Side-chain changes in a nanobody against a DUF3862 domain-containing protein

The target was a DUF3862 domain-containing protein from Eubacteriaceae.

Target sequence: MTKAQYDKITNGMTYDQVKQIIGSDGSKLSESTYKDAQGNTVNVQIFYWQGNGSSDSNANITFQGNTVASKSSYGLK

Starting nanobody, numbered sequentially along the chain: EVQLQASGGGLVQAGGSLRLSCAASRSLKGIIGGGWYRQAPGKQRELVASIVLRGSPFYPDSVKGRFAISRDNAENTVYLQMNSLKPEDTAVYYCNTFRGPGGEFWGQGTQVTVSS

The two are predicted to dock like this:
């Protein structure tokens, strides 16, 4: 993943939209659930992409209910 | 071989506070995140907090504003501060950490019991 690709990712995007921007699948780091205030089960997934900088460069994207809820990165070019 | 240990549980009255710690048996390099989970008898394990590298912590609504996850960068230790505890928070609490692709580690749980 490049910094330009990372910067295009915004809250509310689906996984498929994110994959389209990056051009590849991420690696799932975590998948879990919780119950919301209405008793509905909400899925939370954290995905990892290798960055295009040094070997430590990466990006992590958290999806809540199949849409981007947050993102973080290190070392992207 | 790395083992995680969740600690800091116990019996507390409603409205009270506890701080849980998740420590590795040895230092782990390349940790990018972790989470806290809980499981009450007869229920499925549920996420209560997660944090990833430099990202904002995530909390479900049931604990948001009451629980705070934090990380000690020097010790690779993850904490969960639990405030305003309720009897429905009673559960075994588990932690995990994850490294880059393929590296998720789980610990044994610590019991939290909140009395009315």
């Amino acid at each position: 993943m490049t910094k330009a690709q990372y910067d295009k990712i915004t809250n509310g995007m689906t996984y498929d939209q994110v994959k389209q921007i990056i051009g590849s699948d991420g690696s799932k780091l975590s998948e879990s659930t919780y119950k919301d205030a209405q008793g509905n089960t909400v899925n939370v997934q954290i995905f990892y992409w290798q960055g295009n900088g040094s070997s430590d460069s990466n990006a992590n994207i958290t999806f809540q209910g199949n849409t981007v809820a947050s993102k973080s990165s290190y070392g992207l070019k | 071989e790395v083992q995680l240990q969740a600690s800091g549980g116990g019996l507390v009255q409603a409205g009270g506070s506890l701080r849980l710690s998740c420590a590795a048996s040895r230092s782990l390099k390349g940790i990018i995140g972790g989470g806290w989970y809980r499981q009450a008898p007869g229920k499925q394990r549920e996420l209560v907090a997660s944090i990833v590298l430099r990202g904002s912590p995530f909390y479900p609504d049931s604990v948001k504003g009451r629980f705070a996850i934090s990380r000690d960068n020097a010790e690779n230790t993850v904490y969960l501060q639990m405030n305003s505890l309720k009897p429905e928070d009673t559960a075994v609490y588990y932690c995990n950490t994850f490294r880059g692709p393929g590296g998720e580690f789980w610990g044994q749980g610590t019991q939290v019991t909140v009395s009315s």

All structures and effects on binding were computed, not measured, and may be mistaken.

The first mutant, V52I/L53V/F58G, was a poorer predicted binder than the starting design. In the binder's CDR2, V52 had rested against target I46, L53 had made a backbone hydrogen bond to target S72, and F58 had covered target Y34, V44 and Q64. The mutant could not be placed reliably on the target, but removing the whole ring at 58 was a plausible cost.

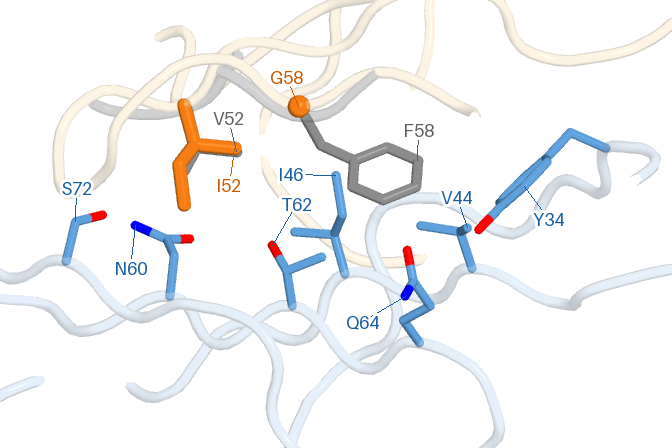
V52I and F58G laid onto the earlier design's pose near target Y34, V44, I46 and Q64, with old side chains gray, new ones orange and target residues blue. The close-ups each come from a single predicted structure, whose polar contacts are dashed; the discussion ignores those that don't recur across predictions.

The calculation disfavored V52T/G100N. Threonine put a hydroxyl where valine had met the nonpolar target I46, and asparagine replaced a CDR3 glycine that had only grazed target L29. No dependable model of the complex emerged to show which change mattered.

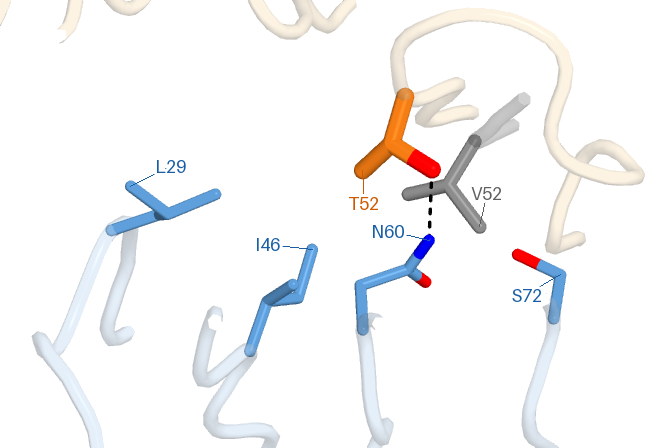
V52T with target L29, I46, N60 and S72.

V52F/L53R/S56D was a better predicted binder and became the running best. F52 kept the contact with target I46 and extended to L29 and N60. R53 gave up the backbone bond to target S72 and lay against target Y74, while the binder's new D56 found no lasting partner. Broader coverage of the target's strands probably outweighed the losses, which included the contact of binder F58 with target Y34.

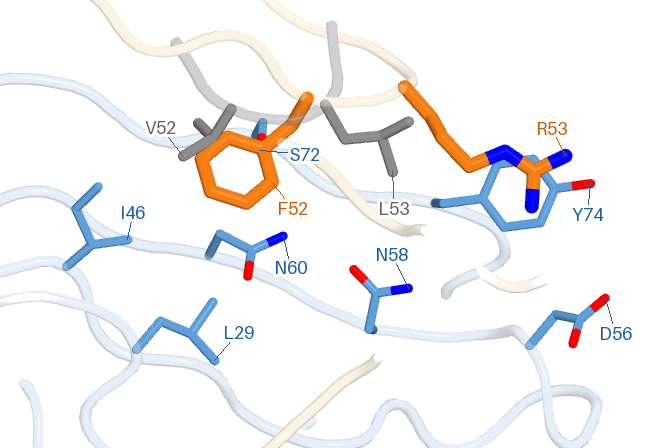
V52F and L53R with target L29, I46, N60 and Y74.

F52Q/G100M was strongly disfavored and gave no trustworthy bound arrangement. Glutamine replaced the ring that had spanned target L29, I46 and N60 with a flexible polar amide, a likely loss of nonpolar contact, although the methionine at 100 could also have contributed.

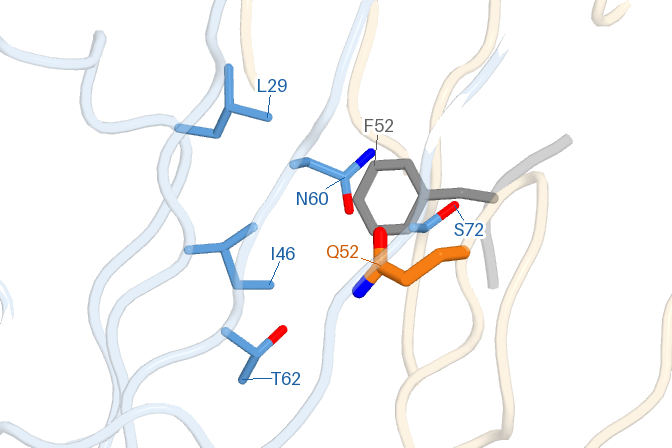
F52Q with target L29, I46 and N60.

I32L/G100M left predicted binding about unchanged and was not kept. In CDR1, L32 retained isoleucine's contact with target Y48 and added L29, and binder M100 also reached Y48. Lost contacts with target S27, S30 and Y74 may have offset these gains. Since M100 was tolerated here, F52Q was the likelier source of the previous decline.

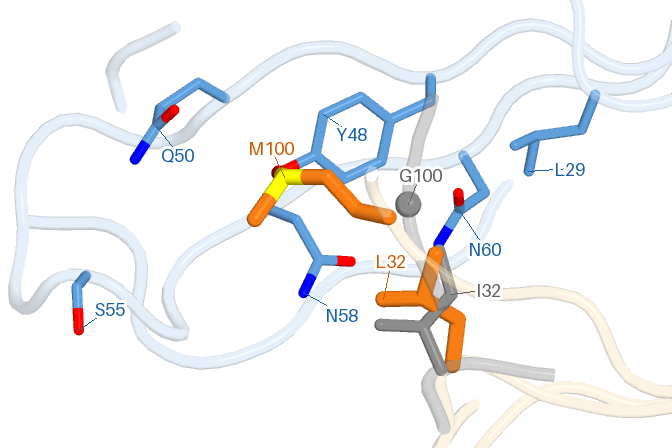
I32L and G100M with target L29 and Y48.

F52D/F58R/G100S was a far poorer predicted binder, with no reliable placement on the target. In the running best, F52 covered the patch around target I46, and F58 lay across target V44, T62, Q64, A69 and S70. Charged groups are costly to bury without an opposite charge, and neither patch offered one, which probably explained much of the result.

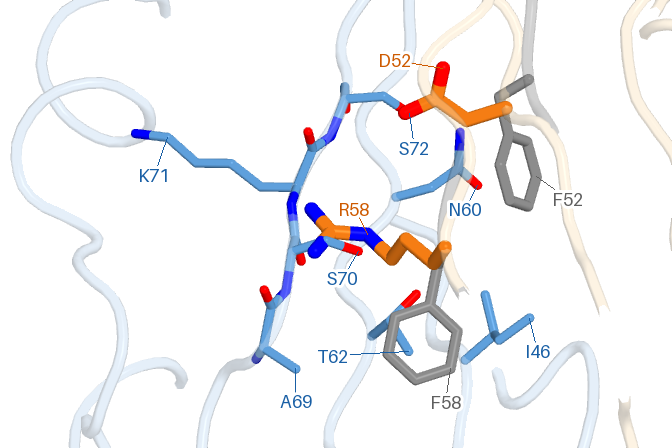
F58R and F52D laid onto the earlier design's pose near target I46, N60, T62 and A69.

The calculation strongly favored G33V/R54S, and both changes were carried forward. Binder R54 had leaned on target Y74, whereas the short S54 hydrogen-bonded to target S72. Around it, binder D56 also bonded to S72, binder F52 traded target L29 for S72, and binder R53 settled against target D56. V33 only brushed target L29. The contacts suggested a better-seated CDR2, but neither change was tested alone.

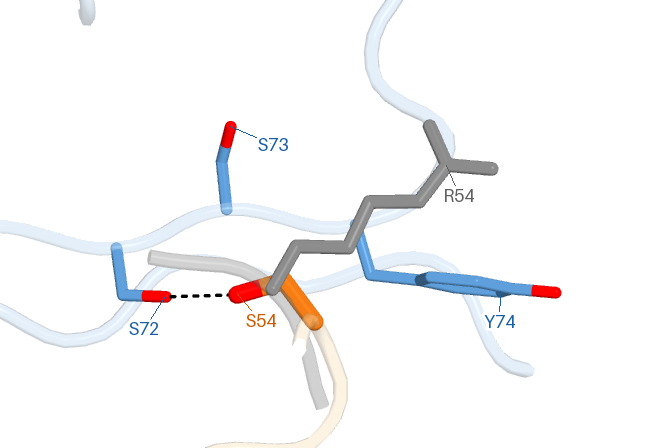
R54S with target S72, S73 and Y74.

S54V/F58Y/F98Y was a much poorer predicted binder. V54 made a backbone bond to target S72 but lacked serine's hydroxyl, and binder D56 lost its own bond to S72. Y58 gained a hydrogen bond to target Q64, and Y98 stayed against target L29, as phenylalanine had. Binder F52 also left target I46, so the new polar contacts apparently could not compensate for a disturbed CDR2.

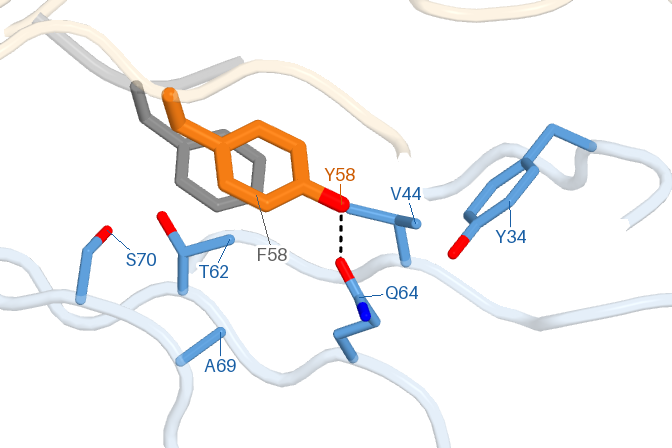
F58Y with target V44, T62 and Q64.

V33E/S50F/P101G was disfavored by the calculation. F50 reached target L29 and I46, where serine had merely skimmed I46, but E33 brought a charge near target L29 and Y48 without a firm partner. G101, like the proline, hardly met Y48. Binder R53 lost its salt bridge to target D56 and binder I32 left Y48, suggesting that the added bulk or charge displaced useful contacts.

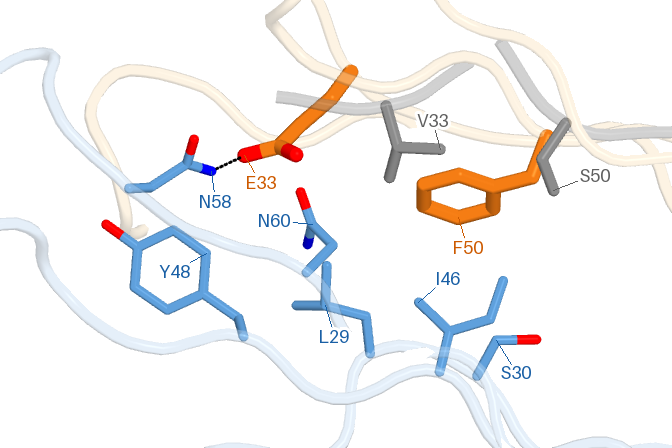
S50F and V33E with target L29, I46 and Y48.

With G34T/P57T/F98H, the nanobody was a better predicted binder, and this became the running best. H98 in CDR3 preserved a ring against target L29 and added a hydrogen bond to its backbone, which a phenylalanine side chain cannot make. Binder R53 gained a hydrogen bond to target Y74, and binder F58 regained target Q64. Neither threonine touched the target consistently, so any contribution from them was presumably indirect.

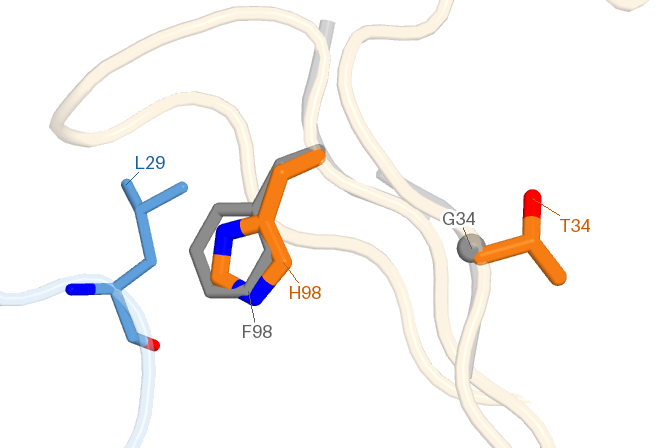
F98H and G34T with target L29.

F52L/D56S was heavily disfavored. L52 still met target N60 and S72 and added K71, but no longer reached I46. Serine at binder position 56 dropped the hydrogen bond to target S72. Binder R53, though unchanged, lost its salt bridge to target D56 and its hydrogen bond to target Y74, a sign that the CDR2 contacts might depend on one another.

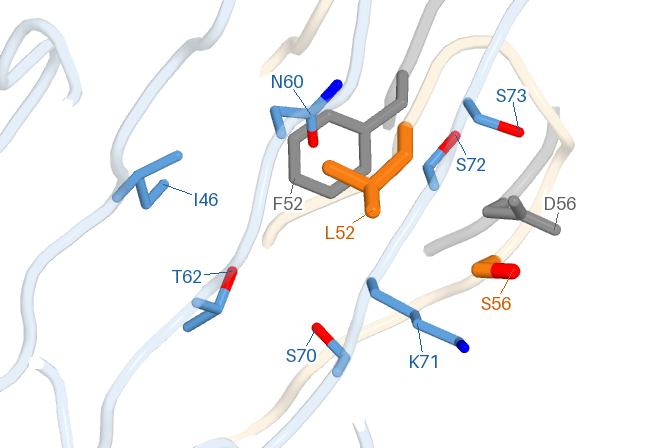
F52L and binder D56S with target I46, N60, K71 and S72.

F52N/R53K/H98I proved a far poorer predicted binder. N52 hydrogen-bonded to target N60 but abandoned I46. K53 preserved the salt bridge to target D56 without arginine's hydrogen bond to target Y74, and I98 touched target L29 without bonding to its backbone. Binder S54 also lost its bond to target S72, so the cost was probably spread over several sites.

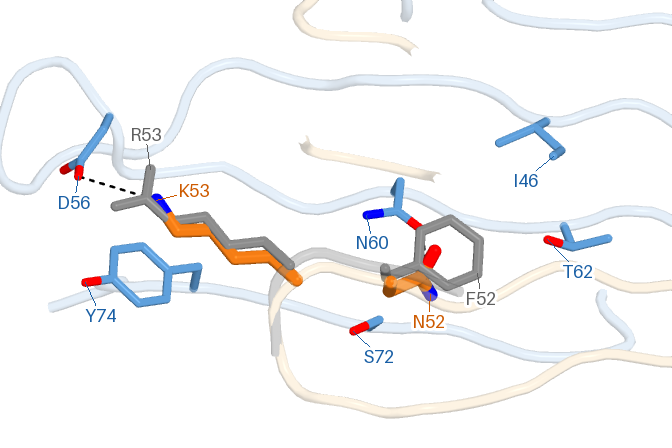
F52N and R53K with target I46, D56, N60 and Y74.

The calculation favored I31M/G103E, which became the running best. Neither position, in CDR1 and CDR3 respectively, made sustained contact with the target before or after, and binder P101 lost a contact with target S27. The contacts did not explain this improvement.

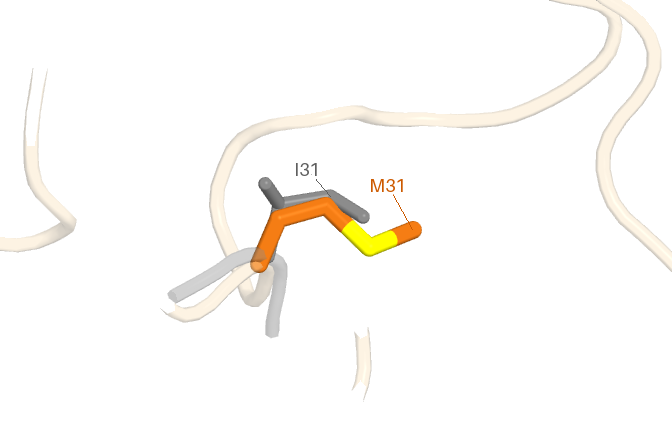
I31M, with no target residue near enough to be drawn.

I32L/F58L/P101L was strongly disfavored. L32 kept the contact with target Y48, as did L101, which also reached target S27. L58 held target T62 but shifted toward I46, leaving the V44 and Q64 that phenylalanine had covered, and binder R53 lost its bond to target Y74. I32L had been tolerated earlier, which pointed to the missing ring at 58 or the loss of proline's rigidity at 101.

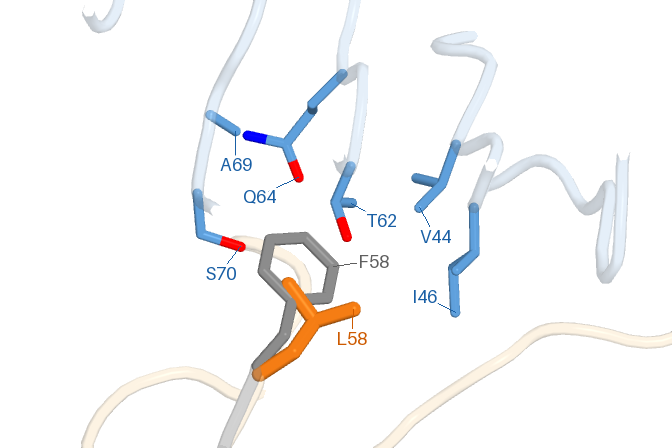
F58L with target V44, I46, T62 and Q64.

A much poorer predicted binder resulted from F52L/E104Y. Leucine again kept target N60 and S72 while losing I46, this time with the binder's D56 still present. Binder E104 had only grazed target L29, and tyrosine made no steady contact. The shorter reach at 52 was the simplest explanation, though an indirect effect from 104 remained possible.

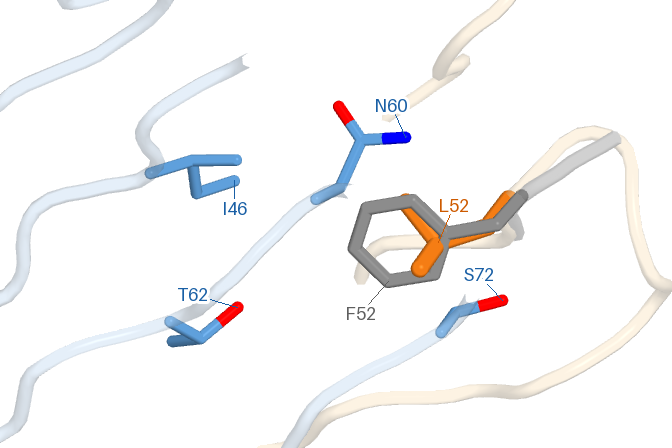
F52L with target I46, N60 and S72.

The calculation heavily disfavored F52Y/F58W/P101L. Y52 formed a hydrogen bond to target T62 but left I46. The larger W58 kept target V44 and T62 while exchanging Q64 for S70, and the binder's framework residue D61 lost its hydrogen bonds to Q64. L101 again added target S27. Aromatic character alone seemed insufficient at 52 and 58, although P101L, present in both this mutant and the F58L mutant, could have shared the blame.

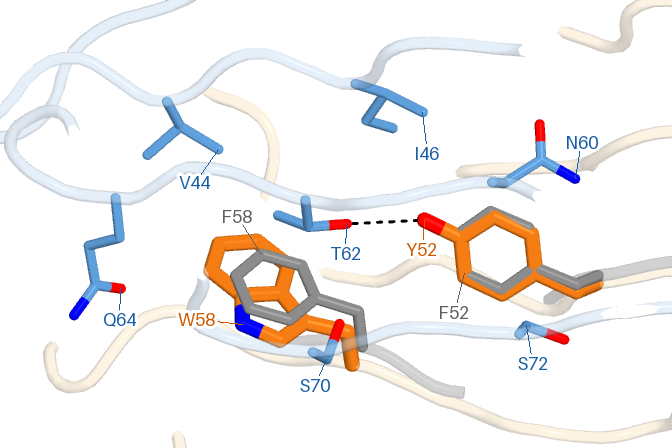
F58W and F52Y with target V44, I46, T62 and Q64.

K29R/H98Y was neither favored nor disfavored to any clear degree, and the running best stood. Binder position 29 had no steady target partner with either side chain. Y98 reproduced histidine's contact with target L29 and the bond to its backbone, and also touched target S30. Either polar ring apparently could serve here.

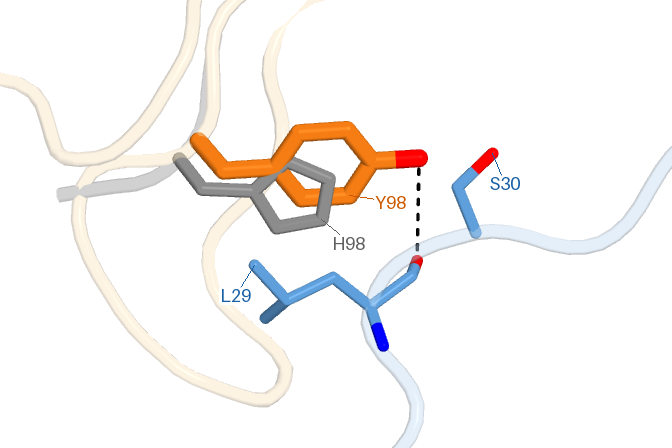
H98Y with target L29 and S30.

F52H/R53Y was a poorer predicted binder. H52 hydrogen-bonded to target N58 and touched N60, S72 and S73, but not I46. Y53 stayed against target D56 and Y74, yet replaced the salt bridge with a hydrogen bond to D56 and made none to Y74. Binder S54 lost its bond to target S72 as well. The new bonds seemed not to repay these losses.

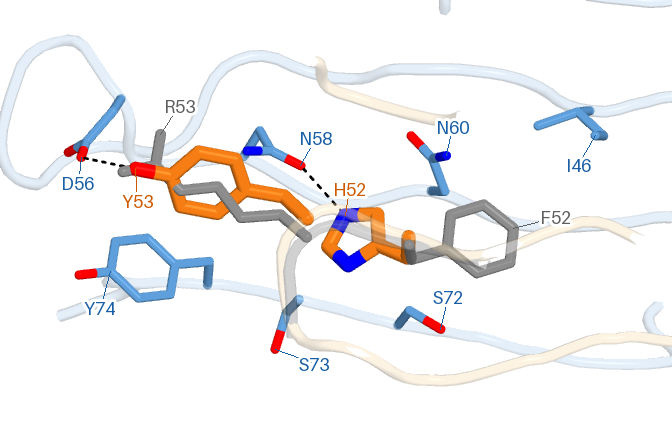
F52H and R53Y with target I46, D56, N58 and Y74.

The best design overall was the one reached with I31M/G103E. It carried I31M/G33V/G34T/V52F/L53R/R54S/S56D/P57T/F98H/G103E and was a far better predicted binder than the start, with a confidently modelled interface.

Final sequence: EVQLQASGGGLVQAGGSLRLSCAASRSLKGMIVTGWYRQAPGKQRELVASIFRSGDTFYPDSVKGRFAISRDNAENTVYLQMNSLKPEDTAVYYCNTHRGPGEEFWGQGTQVTVSS

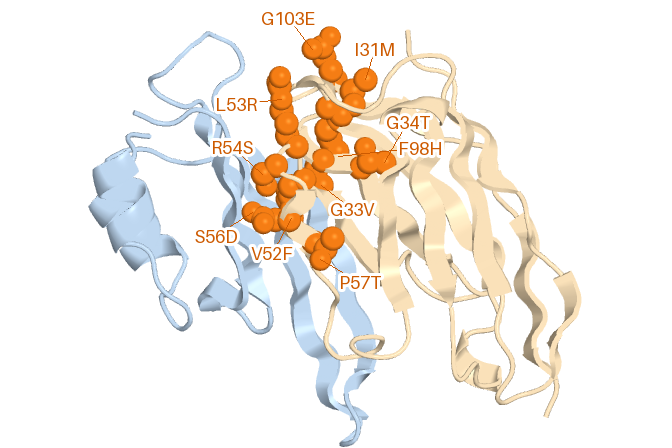
The final complex, with the target pale blue, the binder pale orange and side chains that differ from the start as orange spheres.

Against this target, the predictions favored an interface centered on CDR2, with phenylalanine at binder position 52 over target I46, N60 and S72, and another at 58 over target V44, T62 and Q64. Beside these rings they favored arginine at 53, pairing with target D56 and bonding to Y74, and short hydrogen-bonding side chains, serine at 54 and aspartate at 56, facing target S72. Binder position 98 suited a ring able to bond to the backbone of target L29, either histidine or tyrosine. Binder I32 and P101 supplied nonpolar contact with target Y48, while the framework engaged target S30, S32, Y34 and Q64.

Because changes always came in groups, these preferences were inferences. The predictions disfavored every mutant that replaced F52 or F58, whether with a charged, polar, aliphatic or other aromatic side chain. They also argued against gaining a new hydrogen bond at the price of uncovering target I46 or loosening the bonds to target S72, D56 and Y74.